Redesigning an antibody against a DUF6504 domain-containing protein

The target is a DUF6504 domain-containing protein from a Bacillota bacterium: MTHRVNAPIRVICRGKQPVAFSWGGRLYTIVQVIDSWKEMGEWWEKAPEITVYQVMTDDQGLYELHYQAVGRWILYKIYD

The starting antibody Fv, numbered sequentially along each chain, is: VH: QVQLQESGGDLVKPGGSLRLSCAASGFNANKLWGNWVRQAPGKGLEWLSSISPDSSTINYADSVKGRFTISRDNAKNSLYLQMNSLRAEDTAVYYCARAVQMTPDNKVLVYWGQGTLVTVSS VL: QSALTQPPSASGSPGQSVTISCTGTSSLIGDNDYVSWYQQHPGKAPKLMIYEVSGLYSGVPDRFSGSKSGNTASLTVSGLQAEDEADYFCSSNTDSGKIVFGGGTKLTVL

A model of the two together, with the target as the first chain:
């Protein structure tokens, strides 16, 4: 039911809310942020806190995006 | 389903006024720029105006500046165009469109309505 | 007269490729990546096809592609199909926050 991608992407935000992302040379528009939460990184790797966004696109796709830092977004997985 | 629905197109006389509305449904358009674009019969697209999500930045094409006023109501998920001092050359289909601001200088029109016809004739 | 110049028409046979040009200035095309392409079928609203010169909008078939060289952007439609018959408009953004459209190209599938 899900596909792990773990790929860097470009995300367009208005304030802190994602409104679109590009992946694989394609632009996806986000129509709904279904849920968001924060996860802590591993302390021994000095990994930062991340913010997770579960989003739906206008073509009804479901995606999990991870915000790690300014300019560092990951498409973590695709839900089928 | 994501939709933009324009309304308010009508036949008006030169010098008259008309107010267009555009309701978004199936998504929250409040984070997107509002835009109006028109197309005269048999002609190309002409951008008219843009308004930022918080209404702090508004731009107009020279052809309509001073006569047309764009506005938005985020509580109603809606965009408006007040058109005054209408002329025959304002006859067109009027589209609302929502843009993603990809960069500060680049807006891309990702959603379009189906258009509403405005006819300005004696 | 638009600041973005497109040929008024283009044509090709099914399965062929067609390229539509959009020529402007360095401030509209050459110095930035603001070019988008919109498809419009008769009686319908425009639809975003290409953003930032070469990116596809989601749901757009891979047979559509975009590029630029100097002050000319190009839309290429390969594997031409009947439903590709439409008007195509390029656009860009000005320094003053305005959007400019090309005059449009009517693509005919023969």

Every structure and binding verdict here comes from a prediction, not a measurement.

What happens with heavy Leu32 to Gly and heavy Asp54 to Glu? The leucine grazes target Val19, and the aspartate forms a salt bridge with target Arg14. Predicted binding is much weaker, and the mutant cannot be placed reliably. Glycine may loosen its loop, or the longer acid may fit poorly.

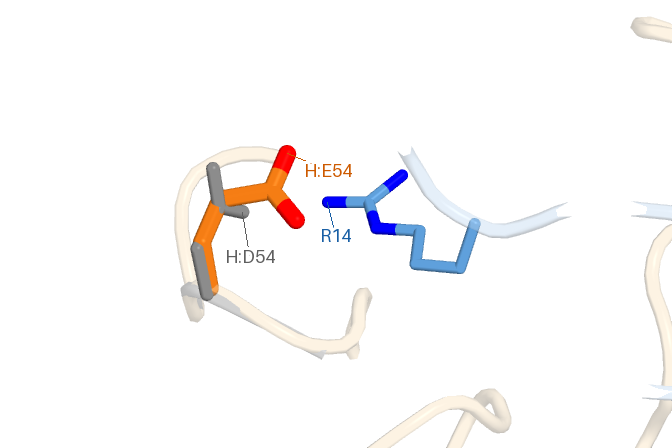
Heavy Asp54 to Glu near target Arg14, overlaid on the earlier pose, with the old side chain gray, the new orange and the target blue. Here and below, any dashes link polar atoms that lie close in one sampled model; the text counts only contacts that most of the models share.

How do heavy Lys31 to Gln, heavy Val100 to Ile and light Leu56 to Trp fare? The lysine meets target Arg14, Gln17 and Val19, and the valine target Ile12 and Ala20. The leucine lies against target Arg26, its backbone hydrogen-bonded to target Gly25 and Leu27. Predicted binding is about the same. Glutamine loses target Gln17, isoleucine trades target Ala20 for Thr29, and tryptophan keeps the leucine's contacts, so small shifts may balance out.

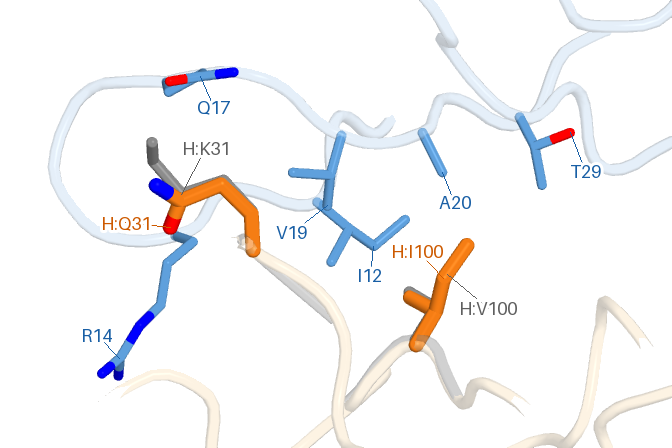
Heavy Val100 to Ile and Lys31 to Gln, with target Ile12, Arg14, Val19 and Thr29.

What about heavy Phe27 to Ala, light Gly55 to Met and light Ser58 to Asn? The phenylalanine rests on target Val31, the glycine skims target Gly25, and the serine pairs backbones with target Leu27 while touching Tyr28. The set is predicted to diminish binding greatly. No dependable pose emerges; lost aromatic packing or a crowded light loop could be responsible.

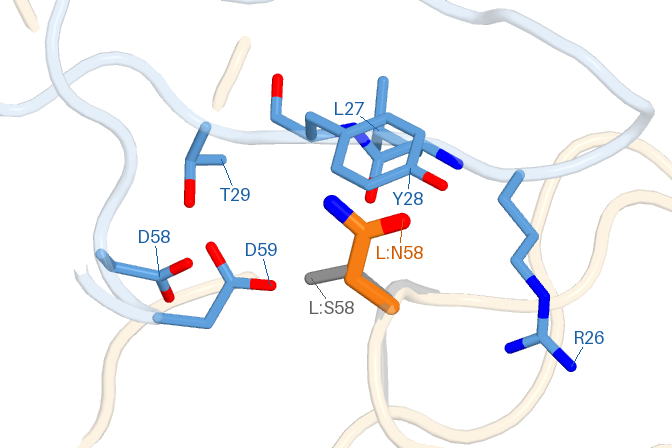
Light Ser58 to Asn, overlaid on the earlier pose near target Leu27 and Tyr28.

What follows from heavy Lys31 to Gly, Pro53 to Asp and Leu109 to Met? The lysine and proline both touch target Arg14, while the leucine has no consistent partner. Predicted binding is stronger, and this mutant becomes the incumbent. Glycine gives up most contact, but target Arg14 now forms a salt bridge with heavy Asp53 instead of heavy Asp54, plus a hydrogen bond with heavy Gln101. A better-placed acid may explain the gain, though no change is isolated.

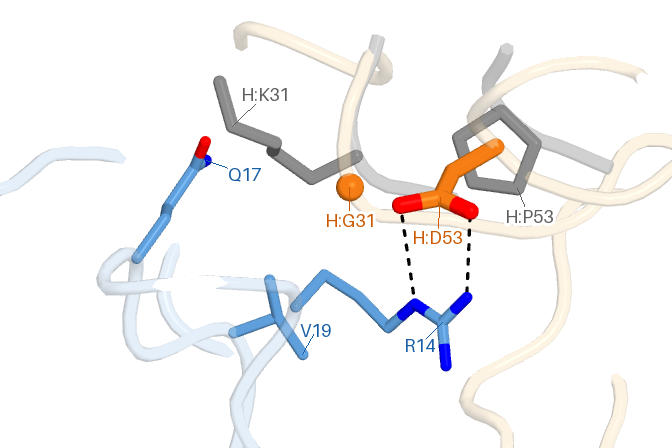
Heavy Lys31 to Gly and Pro53 to Asp, with target Arg14, Gln17 and Val19.

How does the incumbent respond to heavy Val110 to Asp and Tyr111 to Glu? Both old residues contact target Thr29, the tyrosine through a hydrogen bond while also leaning on target Asp58. Predicted binding is far weaker, with no trustworthy pose. The acids probably sacrifice packing and repel that aspartate.

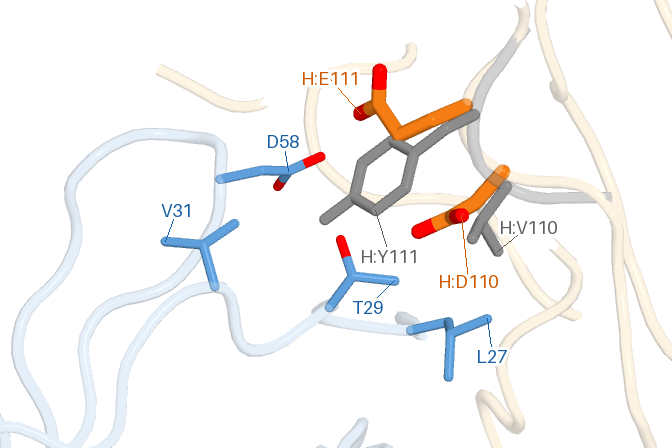
Heavy Val110 to Asp and Tyr111 to Glu, overlaid on the earlier pose near target Thr29 and Asp58.

What does light Leu56 to Phe do where leucine lies against target Arg26? Predicted binding holds level. The packing and both backbone hydrogen bonds persist, suggesting that the ring adds little.

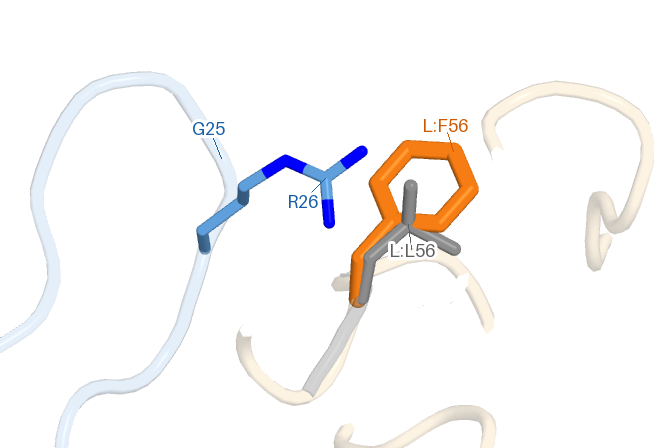
Light Leu56 to Phe beside target Gly25 and Arg26.

And heavy Leu32 to Ile, where the incumbent's leucine rests on target Val19? Predicted binding is essentially unchanged. Isoleucine keeps that contact, as seems natural for an equally sized nonpolar side chain.

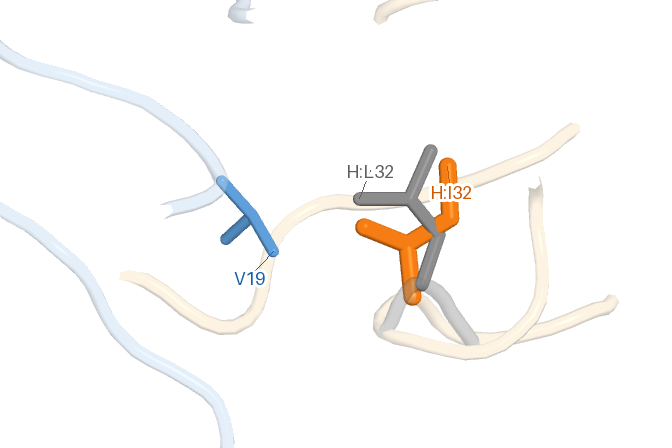
Heavy Leu32 to Ile beside target Val19.

What comes of heavy Gln101 to Glu with light Tyr51 to Phe? The glutamine hydrogen-bonds to target Arg14, and the framework tyrosine sits against target Arg26 and Leu27. The pair is predicted to boost binding and is carried forward. Glutamate turns the hydrogen bond into a salt bridge, while phenylalanine preserves the packing without a hydroxyl. Charge pairing is a plausible reason, but either change could contribute.

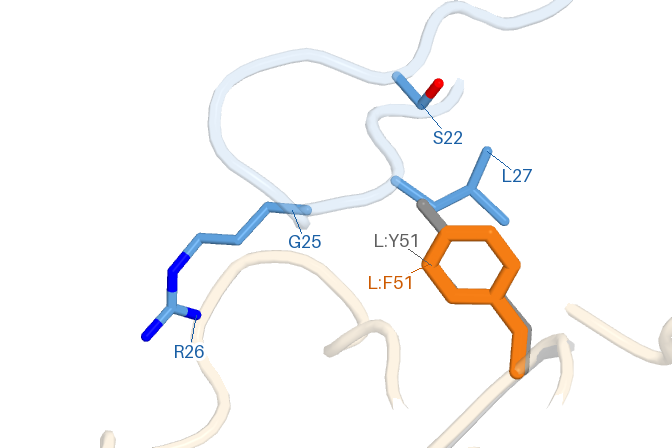
Light Tyr51 to Phe near target Arg26 and Leu27.

Where do heavy Gly26 to Arg, heavy Glu101 to Thr and light Phe51 to His lead? The glycine brushes target Val31, the glutamate pairs with target Arg14, and the ring meets target Arg26 and Leu27. Predicted binding is much weaker, and the pose is uncertain. Adding positive charge and removing an acid may suit this arginine-rich surface poorly, as may a more polar ring.

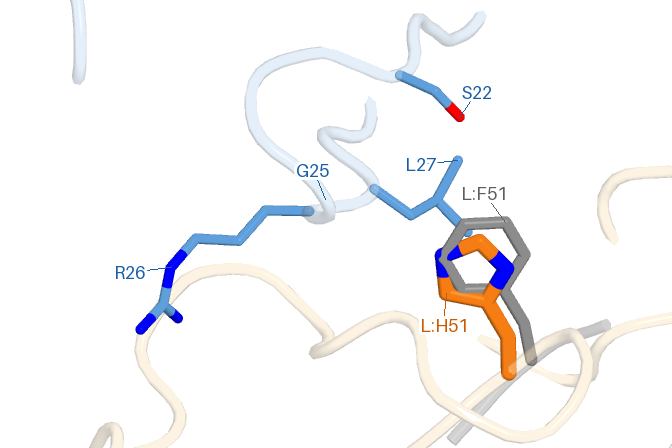
Light Phe51 to His near target Arg26 and Leu27.

What is the effect of heavy Thr103 to Ala, light Gly55 to Asn and light Leu56 to Val? The threonine and glycine only graze target Arg10 and Gly25, respectively, while the leucine touches target Arg26. Together they are predicted to diminish binding sharply. Yet asparagine now packs against target Gly25 and the other contacts survive, so the contacts do not explain the loss.

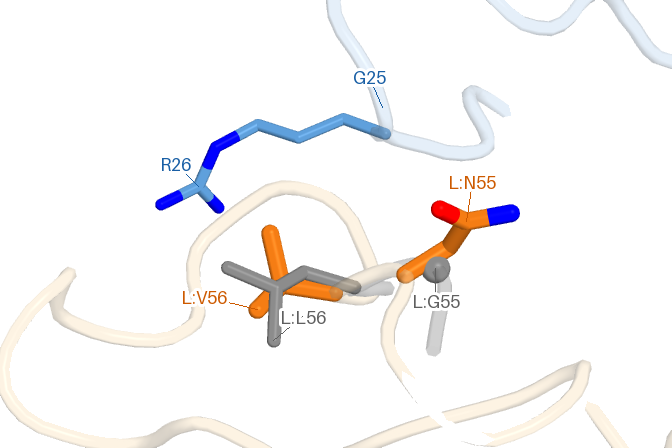
Light Gly55 to Asn and Leu56 to Val, with target Gly25 and Arg26.

How does heavy Glu101 to Gly play out, given the glutamate's salt bridge to target Arg14? Predicted binding stays about level, and the incumbent stands. Glycine merely skims target Ile12, while heavy Tyr111 gains a hydrogen bond to target Asp58. The bridge appears dispensable, perhaps because heavy Asp53 already engages that arginine.

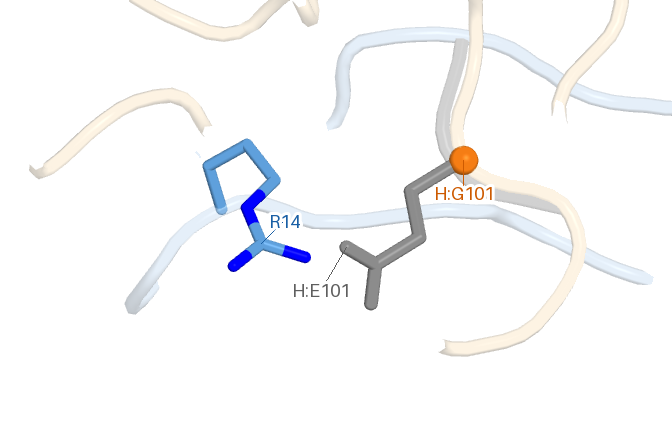
Heavy Glu101 to Gly near target Arg14.

What about light Leu56 to Tyr, again at the contact with target Arg26? Predicted binding is weaker. Local contacts remain and light Ser58 gains a hydrogen bond to target Asp59, but light Asp62 loses its salt bridge to target Arg26. Since phenylalanine is tolerated, as is tryptophan among other changes, the hydroxyl is a likelier cause than bulk.

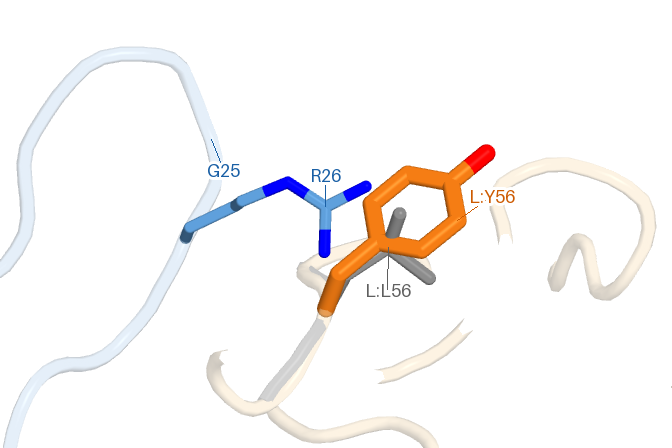
Light Leu56 to Tyr beside target Gly25 and Arg26.

What does heavy Val100 to Tyr bring to CDR-H3, where valine nestles against target Ile12 and Ala20? It is predicted to diminish binding severely. Tyrosine reaches target Val19 and Thr29, hydrogen-bonding to the former's backbone, but leaves target Ile12. Heavy Tyr111 and light Tyr57 each lose a contact with target Thr29, suggesting that the large ring displaces its neighbours.

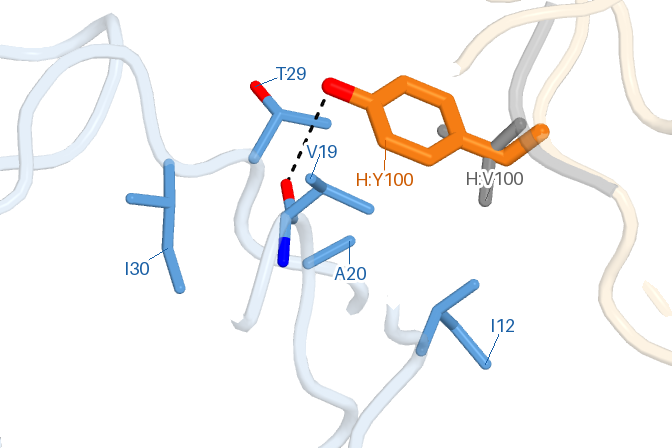
Heavy Val100 to Tyr among target Ile12, Val19, Ala20 and Thr29.

How does heavy Gly31 to Leu fare in CDR-H1, where glycine scarcely reaches target Arg14 and Val19? Predicted binding is stronger, making this mutant the incumbent. Leucine packs against both and against target Gln17. Filling that space probably outweighs the packing lost elsewhere by heavy Val2 and Tyr111.

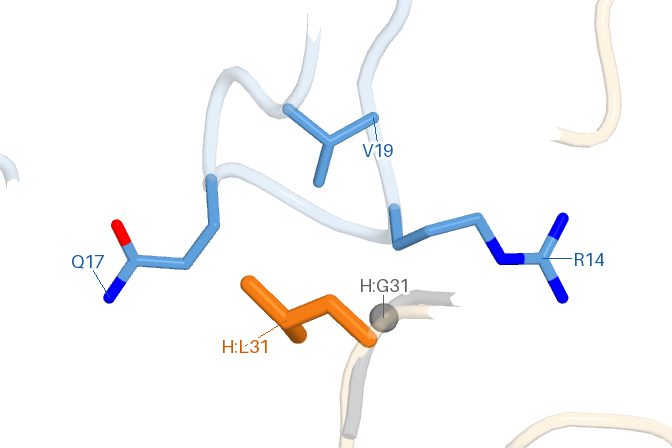
Heavy Gly31 to Leu with target Arg14, Gln17 and Val19.

What happens with heavy Pro104 to Glu, at a CDR-H3 position without lasting target contact? Predicted binding hardly moves. Glutamate finds no steady partner either, which likely explains the indifference.

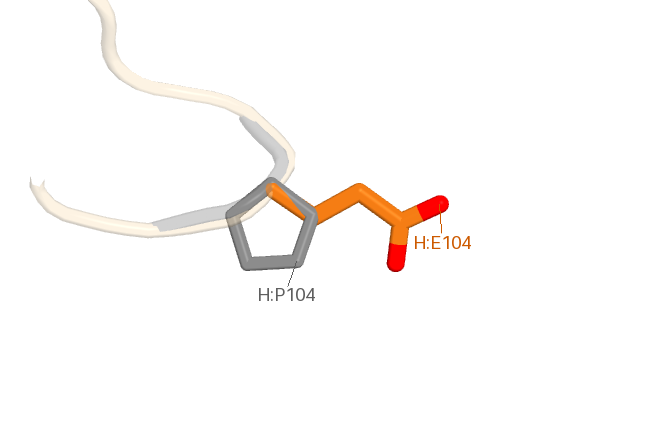
Heavy Pro104 to Glu, with no target residue near enough to draw.

What follows from light Phe51 to Tyr, restoring the original ring against target Arg26 and Leu27? Predicted binding is much the same, so phenylalanine stays. Tyrosine makes the same contacts, and its hydroxyl seems unimportant. Neither this phenylalanine nor heavy Glu101 appears essential alone, leaving their earlier joint gain unassigned.

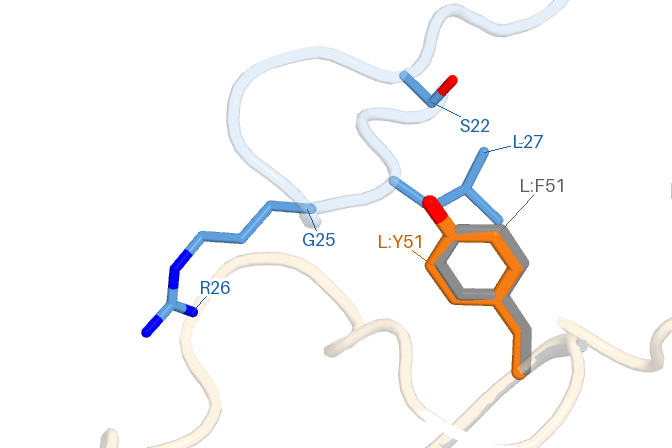
Light Phe51 to Tyr near target Arg26 and Leu27.

What comes of heavy Phe27 to Val, Glu101 to Lys and Tyr111 to Lys? The phenylalanine contacts target Val31, the glutamate target Arg14, and the tyrosine target Thr29 and Asp58. Predicted binding is far weaker. Valine shifts to target Gln32, both lysines make only glancing contact, and heavy Leu31 loses target Gln17 and Val19. Removing two aromatic rings and reversing a charge could each contribute.

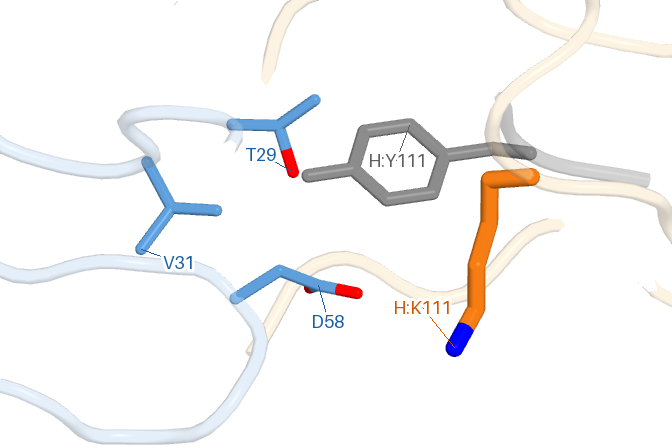
Heavy Tyr111 to Lys near target Thr29, Val31 and Asp58.

The best design combines heavy Lys31 to Leu, Pro53 to Asp, Gln101 to Glu and Leu109 to Met with light Tyr51 to Phe. Its interface is confidently modelled, and predicted binding is much stronger than at the start.

Its sequence is: VH: QVQLQESGGDLVKPGGSLRLSCAASGFNANLLWGNWVRQAPGKGLEWLSSISDDSSTINYADSVKGRFTISRDNAKNSLYLQMNSLRAEDTAVYYCARAVEMTPDNKVMVYWGQGTLVTVSS VL: QSALTQPPSASGSPGQSVTISCTGTSSLIGDNDYVSWYQQHPGKAPKLMIFEVSGLYSGVPDRFSGSKSGNTASLTVSGLQAEDEADYFCSSNTDSGKIVFGGGTKLTVL

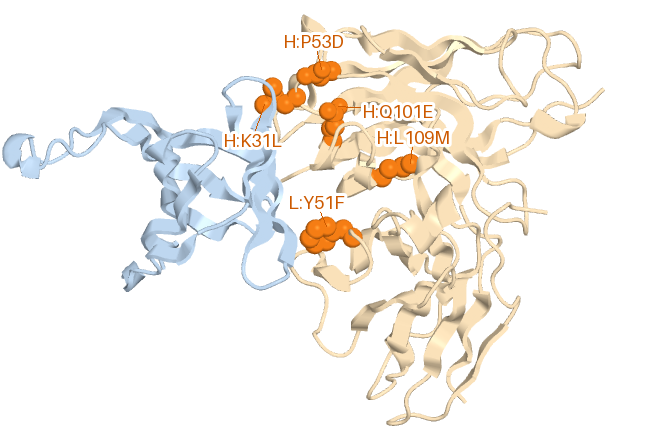
The final complex, with the target pale blue, the binder pale orange and side chains that differ from the start as orange spheres.

Around target Arg14, the predictions favor leucine over glycine at heavy 31 and a nearby acid, probably heavy Asp53, with heavy Glu101 optional. Against target Ile12 they favor a compact nonpolar residue at heavy 100. Aromatic rings at heavy 27 and 111 and valine at heavy 110 look worth keeping, although their replacements are tested only in groups.

On the light chain, the predictions favor phenylalanine or tyrosine at 51 and leucine or phenylalanine at 56, with the backbones of 56 and 58 paired to the target's. Heavy Met102 and light Tyr57 pack against target Leu27, and light Glu52 and Asp62 form salt bridges with target Arg10 and Arg26, though none of these four is varied. The predictions argue against tyrosine at heavy 100 or light 56 and, more tentatively, against acids beside target Asp58 or added positive charge in the heavy loops.